Client: The target is a DUF4864 domain-containing protein from Amylibacter, and its site spans helices and neighbouring strands.

Target sequence: MKKLLISLTMMLCIAFPMQARNNDIESVISDQFKAFQMDDFERAYEFASPNIQRMYGDVDRFSQMVTNGYPMVHRPSRIEFKEQQEKGGVIYQYVYIIDQQGRGFIAEYAMIEMENGWKINGVDIQRSKDIGV

Starting minibinder: MVEEGKKYIKKFKKIVKKAKKLGFDVISDDELDHFYEILPELSKQEYILLLRGIIQFLKNYIDNPPEKDLELEKEAKELIKELYKEIEKIKNQ

The predicted pose of the binder on its target:
């Protein structure tokens, strides 16, 4: 029993480098969703890249963009992390979102790694043709 | 980039004015003026972010219209297509 547990632990360690990056990106996006659900826009803004922060200029403009342009991100009923892709040196995290009306969306999160952690550098959202599960 | 961006912000403002009269009042004049004023200082990446933000507002209107207005919906869809073309153009420069 103890030897089997040790062997299983070694296999998990081999997978950890890829899993750790995936968890970090998912944690950043998940934490921003939590901040939005609490209307903690100051904290949500901290997960945004310098590019996003500079474009909006302050938290008030950022919060208006989220509440008015991204209602499925402000108040999702469910989210589900999908694949990650690297394209042109940028990591894209796909997230399936169901809004409060049961409509499905695929969000493409452009992620950038900064010295202080991963930041969200853009979101493109497409309506999903699939009805929410 | 700046001249094209000014054109797109002006088209967006016209759609926003019409949408506000229908009850879709989701962006202030201050917000629109801010985007217009910073446009000359934006990097390519920041410009793409601005265009994506406009696209999201337009999609949100199309998905949640307070009143049905087929002509305004058509205008919004046409601008979205123009904005995606501009984004691809900038990404390939």
């Amino acid at each position: 029993m103890k030897k089997l547990l040790i062997s299983l632990t070694m296999m998990l360690c081999i997978a950890f480098p890829m899993q750790a990056r995936n968890n970090d990106i998912e944690s950043v996006i998940s934490d921003q969703f939590k901040a939005f659900q609490m209307d903690d826009f100051e904290r949500a803004y901290e997960f945004a890249s310098p590019n996003i922060q500079r474009m909006y200029g302050d938290v008030d403009r950022f919060s208006q963009m989220v509440t008015n342009g991204y209602p499925m991100v402000h108040r999702p009923s469910r989210i589900e992390f999908k694949e990650q892709q690297e394209k042109g040196g940028v990591i894209y995290q796909y997230v399936y979102i169901i809004d409060q009306q049961g409509r499905g969306f695929i969000a493409e999160y452009a992620m950038i790694e900064m010295e202080n952690g991963w930041k969200i550098n853009g979101v493109d959202i497409q309506r999903s043709k699939d009805i929410g599960v | 980039m700046v001249e094209e961006g000014k054109k797109y912000i002006k088209k967006f403002k016209k759609i926003v004015k019409k949408a506000k009269k229908l009850g879709f009042d989701v962006i202030s004049d201050d917000e629109l003026d801010h985007f217009y004023e910073i446009l000359p200082e934006l990097s390519k990446q920041e410009y793409i972010l601005l265009l994506r933000g406009i696209i999201q507002f337009l999609k949100n209107y199309i998905d949640n219209p307070p009143e049905k207005d087929l002509e305004l919906e058509k205008e919004a869809k046409e601008l979205i297509k123009e904005l995606y073309k501009e984004i691809e153009k900038i990404k390939n420069q």

Consultant: The target's helices offer hydrophobic M55, Y56 and M65 beside polar R61, Q64 and N68, while its strands carry charged R103, D124 and R127. Every structure and outcome here is computed rather than measured, reflecting how a model rates the predicted interface.

Client: What does the binder swap K59->E do?

Consultant: It scores far below the parent sequence, meaning the best design so far. In helix 3, K59 hydrogen-bonds to target Q126 and the I125 backbone. Glutamate cannot donate such bonds, which may matter, but the variant has no reliable placement to inspect.

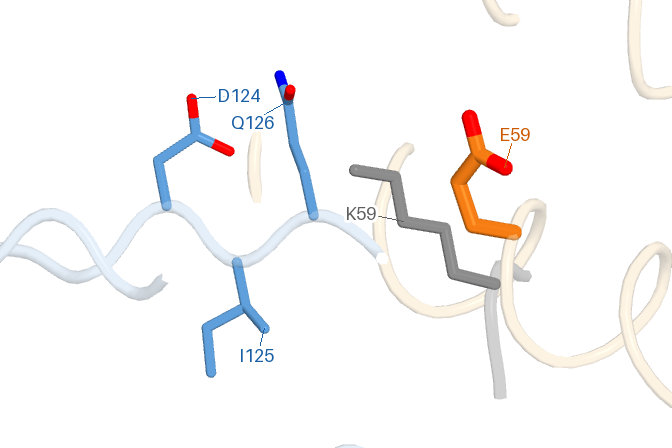
K59->E beside target D124, I125 and Q126, with the old side chain gray, the new one orange and target residues blue. The close-ups each come from a single predicted structure, whose polar contacts are dashed; the text counts only contacts that most of the models share.

Client: And G53->M, in the same helix?

Consultant: That scores above the parent sequence and is carried forward. Glycine only grazes target Y70, whereas methionine rests against target Y56 and M65, probably filling hydrophobic space left empty before.

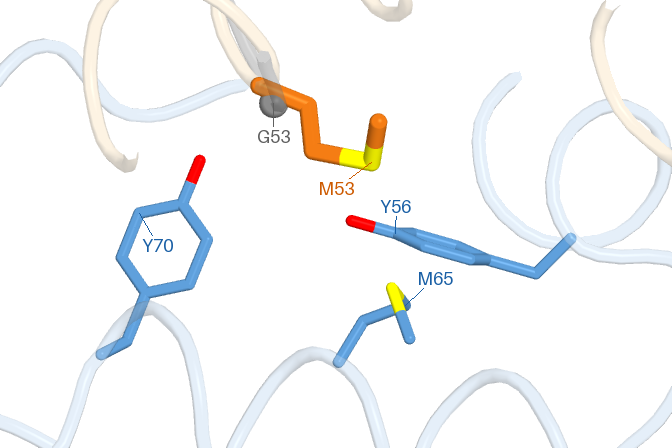
G53->M with target Y56, M65 and Y70.

Client: What about K7->Y + E31->D + M53->F?

Consultant: Together they score below the parent sequence. Binder position 7 has no lasting contact either way, and D31 keeps the salt bridge to target R61. F53 retains target M65 but loses Y56, and binder F57 loses its packing. The blame cannot be assigned to one swap.

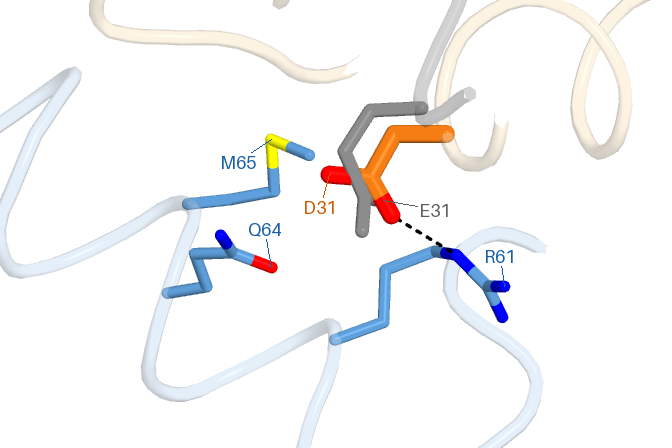
E31->D with target R61, Q64 and M65.

Client: How does F57->S fare?

Consultant: It scores below the parent sequence. The helix 3 ring covers target M65, N68 and G69, a surface that serine seems too small to reach.

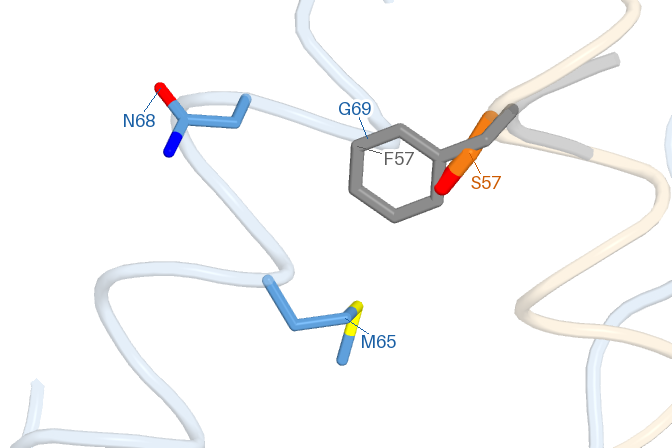
F57->S with target M65, N68 and G69.

Client: And D63->K, at the end of helix 3?

Consultant: This variant scores far below the parent sequence. Aspartate forms salt bridges with target R103 and R127. Lysine instead puts a positive charge near R103, likely turning attraction into repulsion.

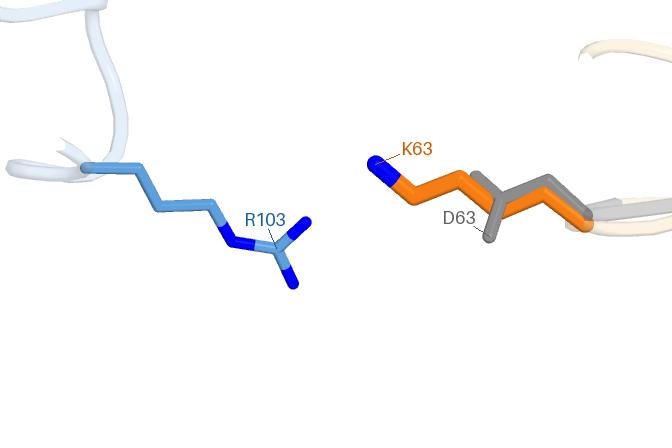
D63->K near target R103, with the old binder overlaid on the new pose.

Client: What comes of S28->P + R52->K + M53->F?

Consultant: The combination scores below the parent sequence. Loop residue P28 gains contact with target Q64, and K52 preserves the salt bridge to target D124. F53 trades target Y56 for Y70, while binder F57 again loses packing. The neighbouring rings may compete, though no swap is isolated.

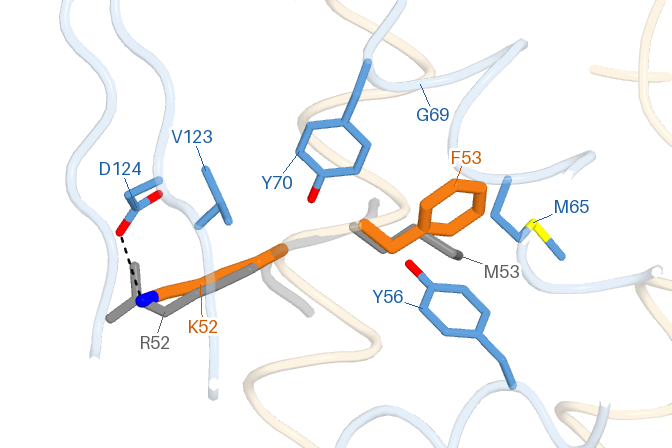
M53->F + R52->K with target Y56, M65, Y70 and D124.

Client: What about Y84->R, in helix 4?

Consultant: It scores about level with the parent sequence and is not kept. Tyrosine hydrogen-bonds to target D124 and Q126, while arginine merely brushes Q126, so those bonds appear dispensable.

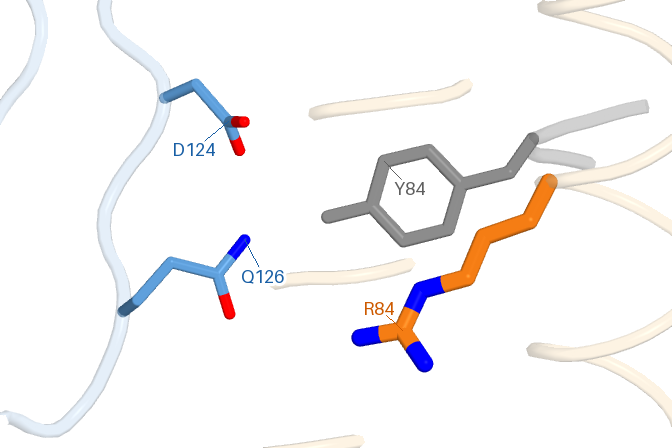
Y84->R with target D124 and Q126.

Client: And M53->N?

Consultant: Asparagine scores below methionine. It hydrogen-bonds to target Y56 but gives up the packing against Y56 and M65. A polar bond seems a poor substitute for hydrophobic bulk here.

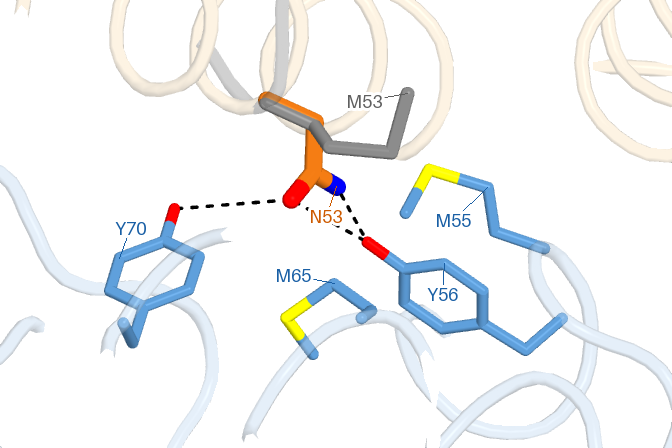
M53->N with target M55, Y56, M65 and Y70.

Client: How does I27->F + E46->Q + K59->L do?

Consultant: It scores far below the parent sequence. In the loop, F27 loses isoleucine's contact with target M65. In helix 3, Q46 exchanges a salt bridge with target R54 for a hydrogen bond to the N51 backbone, and L59 drops the bonds to target I125 and Q126. Any of these losses could contribute.

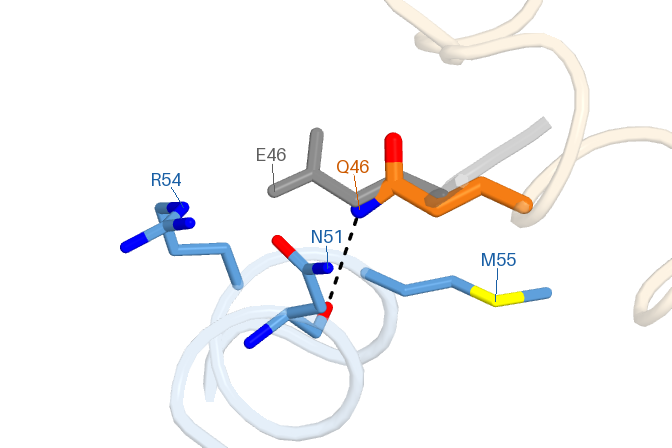
E46->Q with target N51, R54 and M55.

Client: What happens with F57->K?

Consultant: Lysine scores far below phenylalanine. It only skims target M65, N68 and G69, and binder V26 loses its backbone bond to N68. As with serine, a polar side chain apparently cannot replace the broad nonpolar ring.

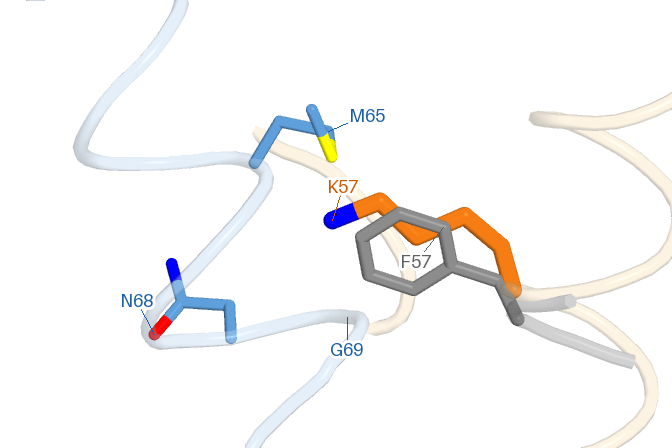
F57->K with target M65, N68 and G69.

Client: And F35->Y + F57->E + N60->Y?

Consultant: This set scores far below the parent sequence. Beforehand, F35 in helix 2 lies against target M55, Y56, R61 and M65, F57 covers the adjoining patch, and N60 bonds to the target's G69 backbone. The variant's placement is too uncertain for contacts to explain the drop.

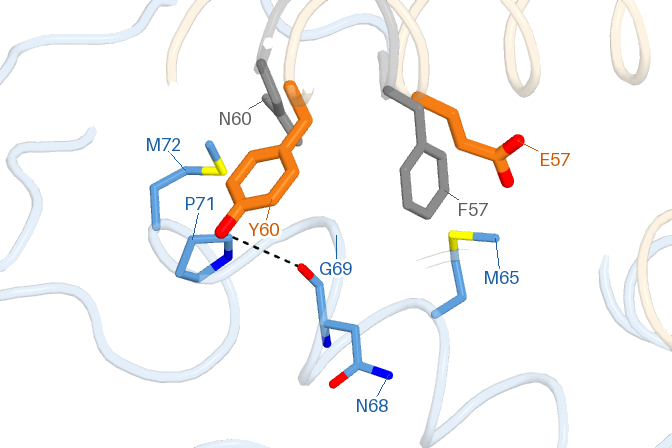
N60->Y + F57->E with target M65, N68, G69, P71 and M72.

Client: What about I27->P, in the loop before helix 2?

Consultant: Proline scores above isoleucine and joins M53 in the parent sequence. It keeps contact with target M65 and adds N68, although binder V26 and N60 lose hydrogen bonds. Its ring may hold the loop in a suitable shape.

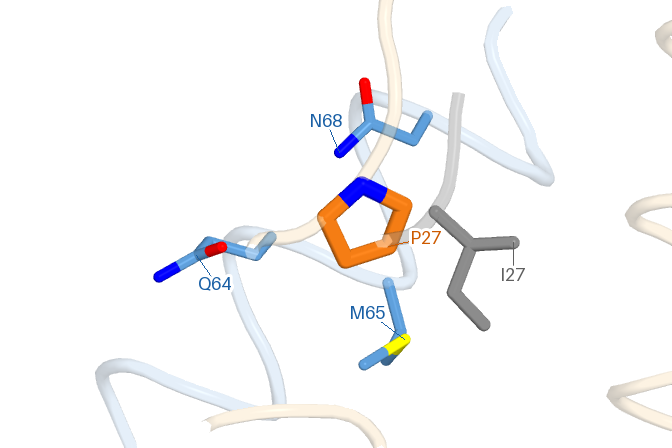
I27->P with target Q64, M65 and N68.

Client: And E31->L + Q45->E + M53->F?

Consultant: This variant scores above the parent sequence, and all three swaps carry forward. In helix 2, L31 gives up a salt bridge to target R61, but removes a like charge near target D58 and nestles against Y56, R61 and Q64. E45 loses glutamine's hydrogen bond to target N51. F53 covers target M65, N68 and G69, leaving Y56. Since F53 also appears in losing variants, its value may depend on its neighbours, and no single swap earns the credit.

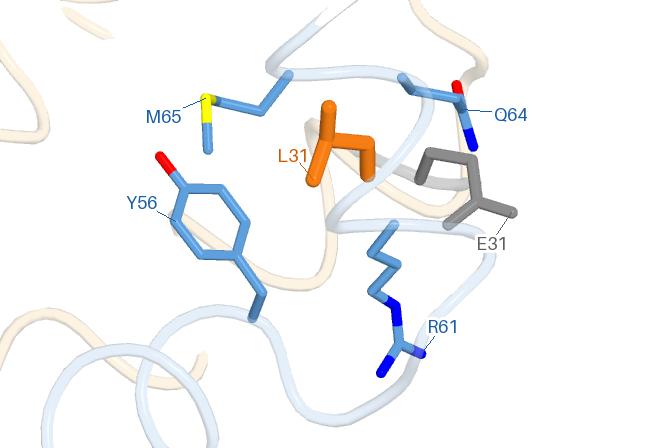
E31->L with target Y56, R61, Q64 and M65.

Client: What does D63->H do?

Consultant: The two score about the same, so aspartate stays. Histidine replaces the salt bridge to target R103 with packing there and hydrogen bonds to target Q101 and R103. Set beside lysine, this suggests that avoiding a positive charge matters more than keeping a negative one.

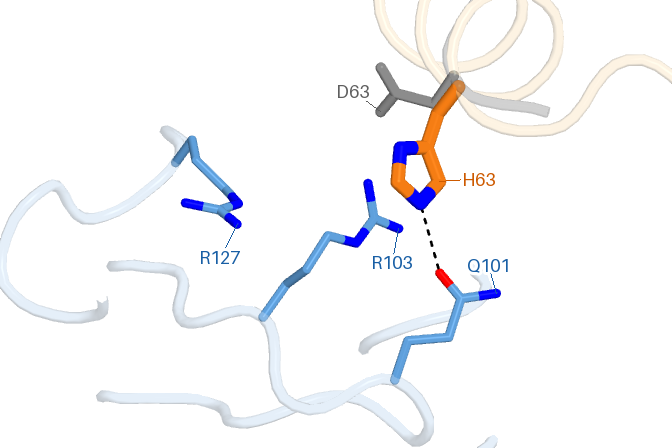
D63->H with target Q101, R103 and R127.

Client: How about P27->T?

Consultant: It scores far below the parent sequence. Threonine hydrogen-bonds to target N68 where proline packs, while binder S28 loses its backbone bond to target Q64 and binder H34 its bond to target R61. As with isoleucine, a less constrained loop may be the cost.

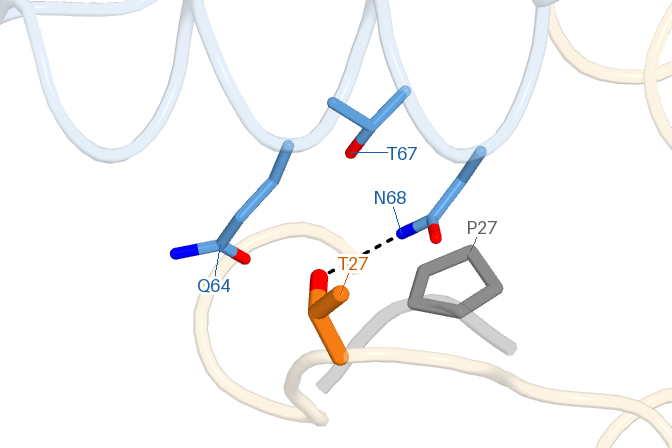
P27->T near target Q64, T67 and N68, with the old binder overlaid on the new pose.

Client: And next door, V26->N?

Consultant: That scores below the parent sequence. Either residue hardly reaches target N68, so direct contacts do not explain it. Binder F53 loses N68 and binder H34 its bond to target R61, suggesting an indirect effect.

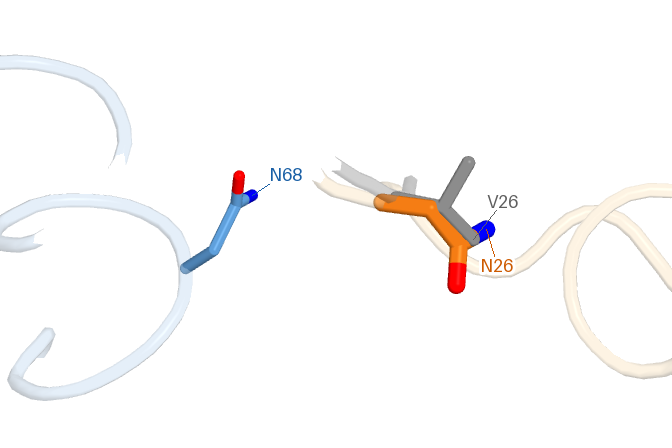
V26->N with target N68.

Client: What about L49->Y, in helix 3?

Consultant: It scores roughly even with the parent sequence, which keeps leucine. Contact shifts from target M55 and G122 to G122 and V123, apparently a fair exchange.

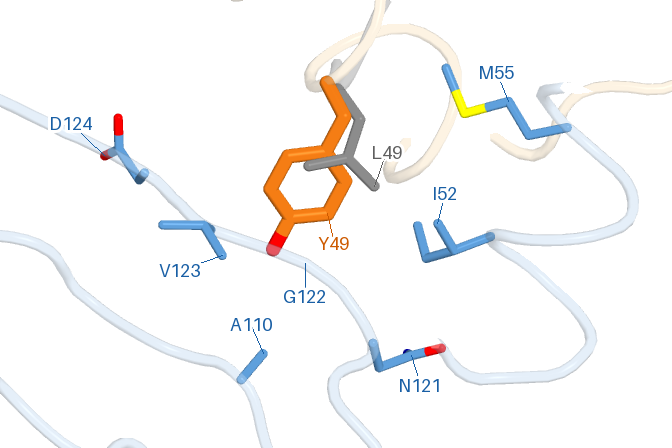
L49->Y with target residues including M55, G122 and V123.

Client: And F35->M?

Consultant: Methionine scores about level with phenylalanine and is not adopted. The ring's contact with target Y56 disappears, while binder E46 gains contact with target M55 and binder I38 loses it. The ring seems dispensable in this parent sequence.

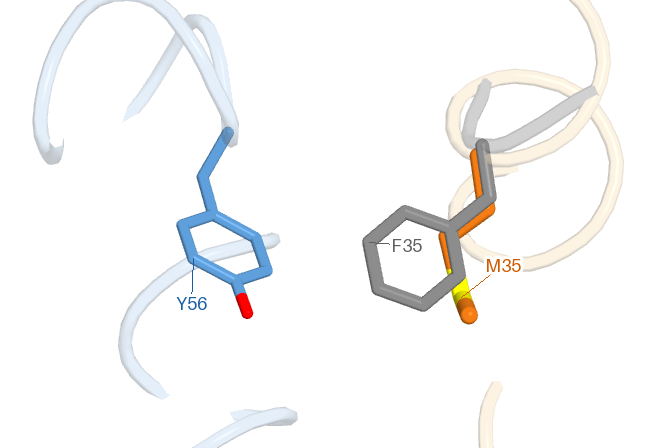
F35->M with target Y56.

Client: Which design is best overall?

Consultant: The one carrying I27->P + E31->L + Q45->E + G53->F. It scores far above the start, and its predicted interface is confident.

Final sequence: MVEEGKKYIKKFKKIVKKAKKLGFDVPSDDLLDHFYEILPELSKEEYILLLRFIIQFLKNYIDNPPEKDLELEKEAKELIKELYKEIEKIKNQ

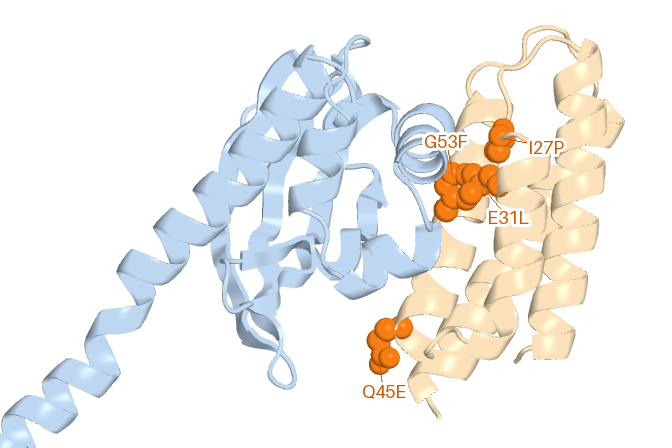
The whole final complex, with the target pale blue, the binder pale orange and side chains that differ from the start as orange spheres.

Client: So what does this target want from a binder?

Consultant: The predictions favor hydrophobic cover over target Y56, M65, N68 and G69. On the binder, that means phenylalanine at 57 and methionine at 53, or phenylalanine at 53 in company with L31 and E45. They also favor proline at 27, valine at 26, and aspartate or histidine at 63, facing target R103.

Around that core, binder D30 and R52 form salt bridges with target R61 and D124, and binder H34 and N60 bond to the target's backbone, though none is tested alone. Binder positions 35, 49 and 84 tolerate the single swaps tried.

For predicted binding, avoid glutamate at 59, lysine at 63, threonine at 27, and small or polar side chains at 53 and 57.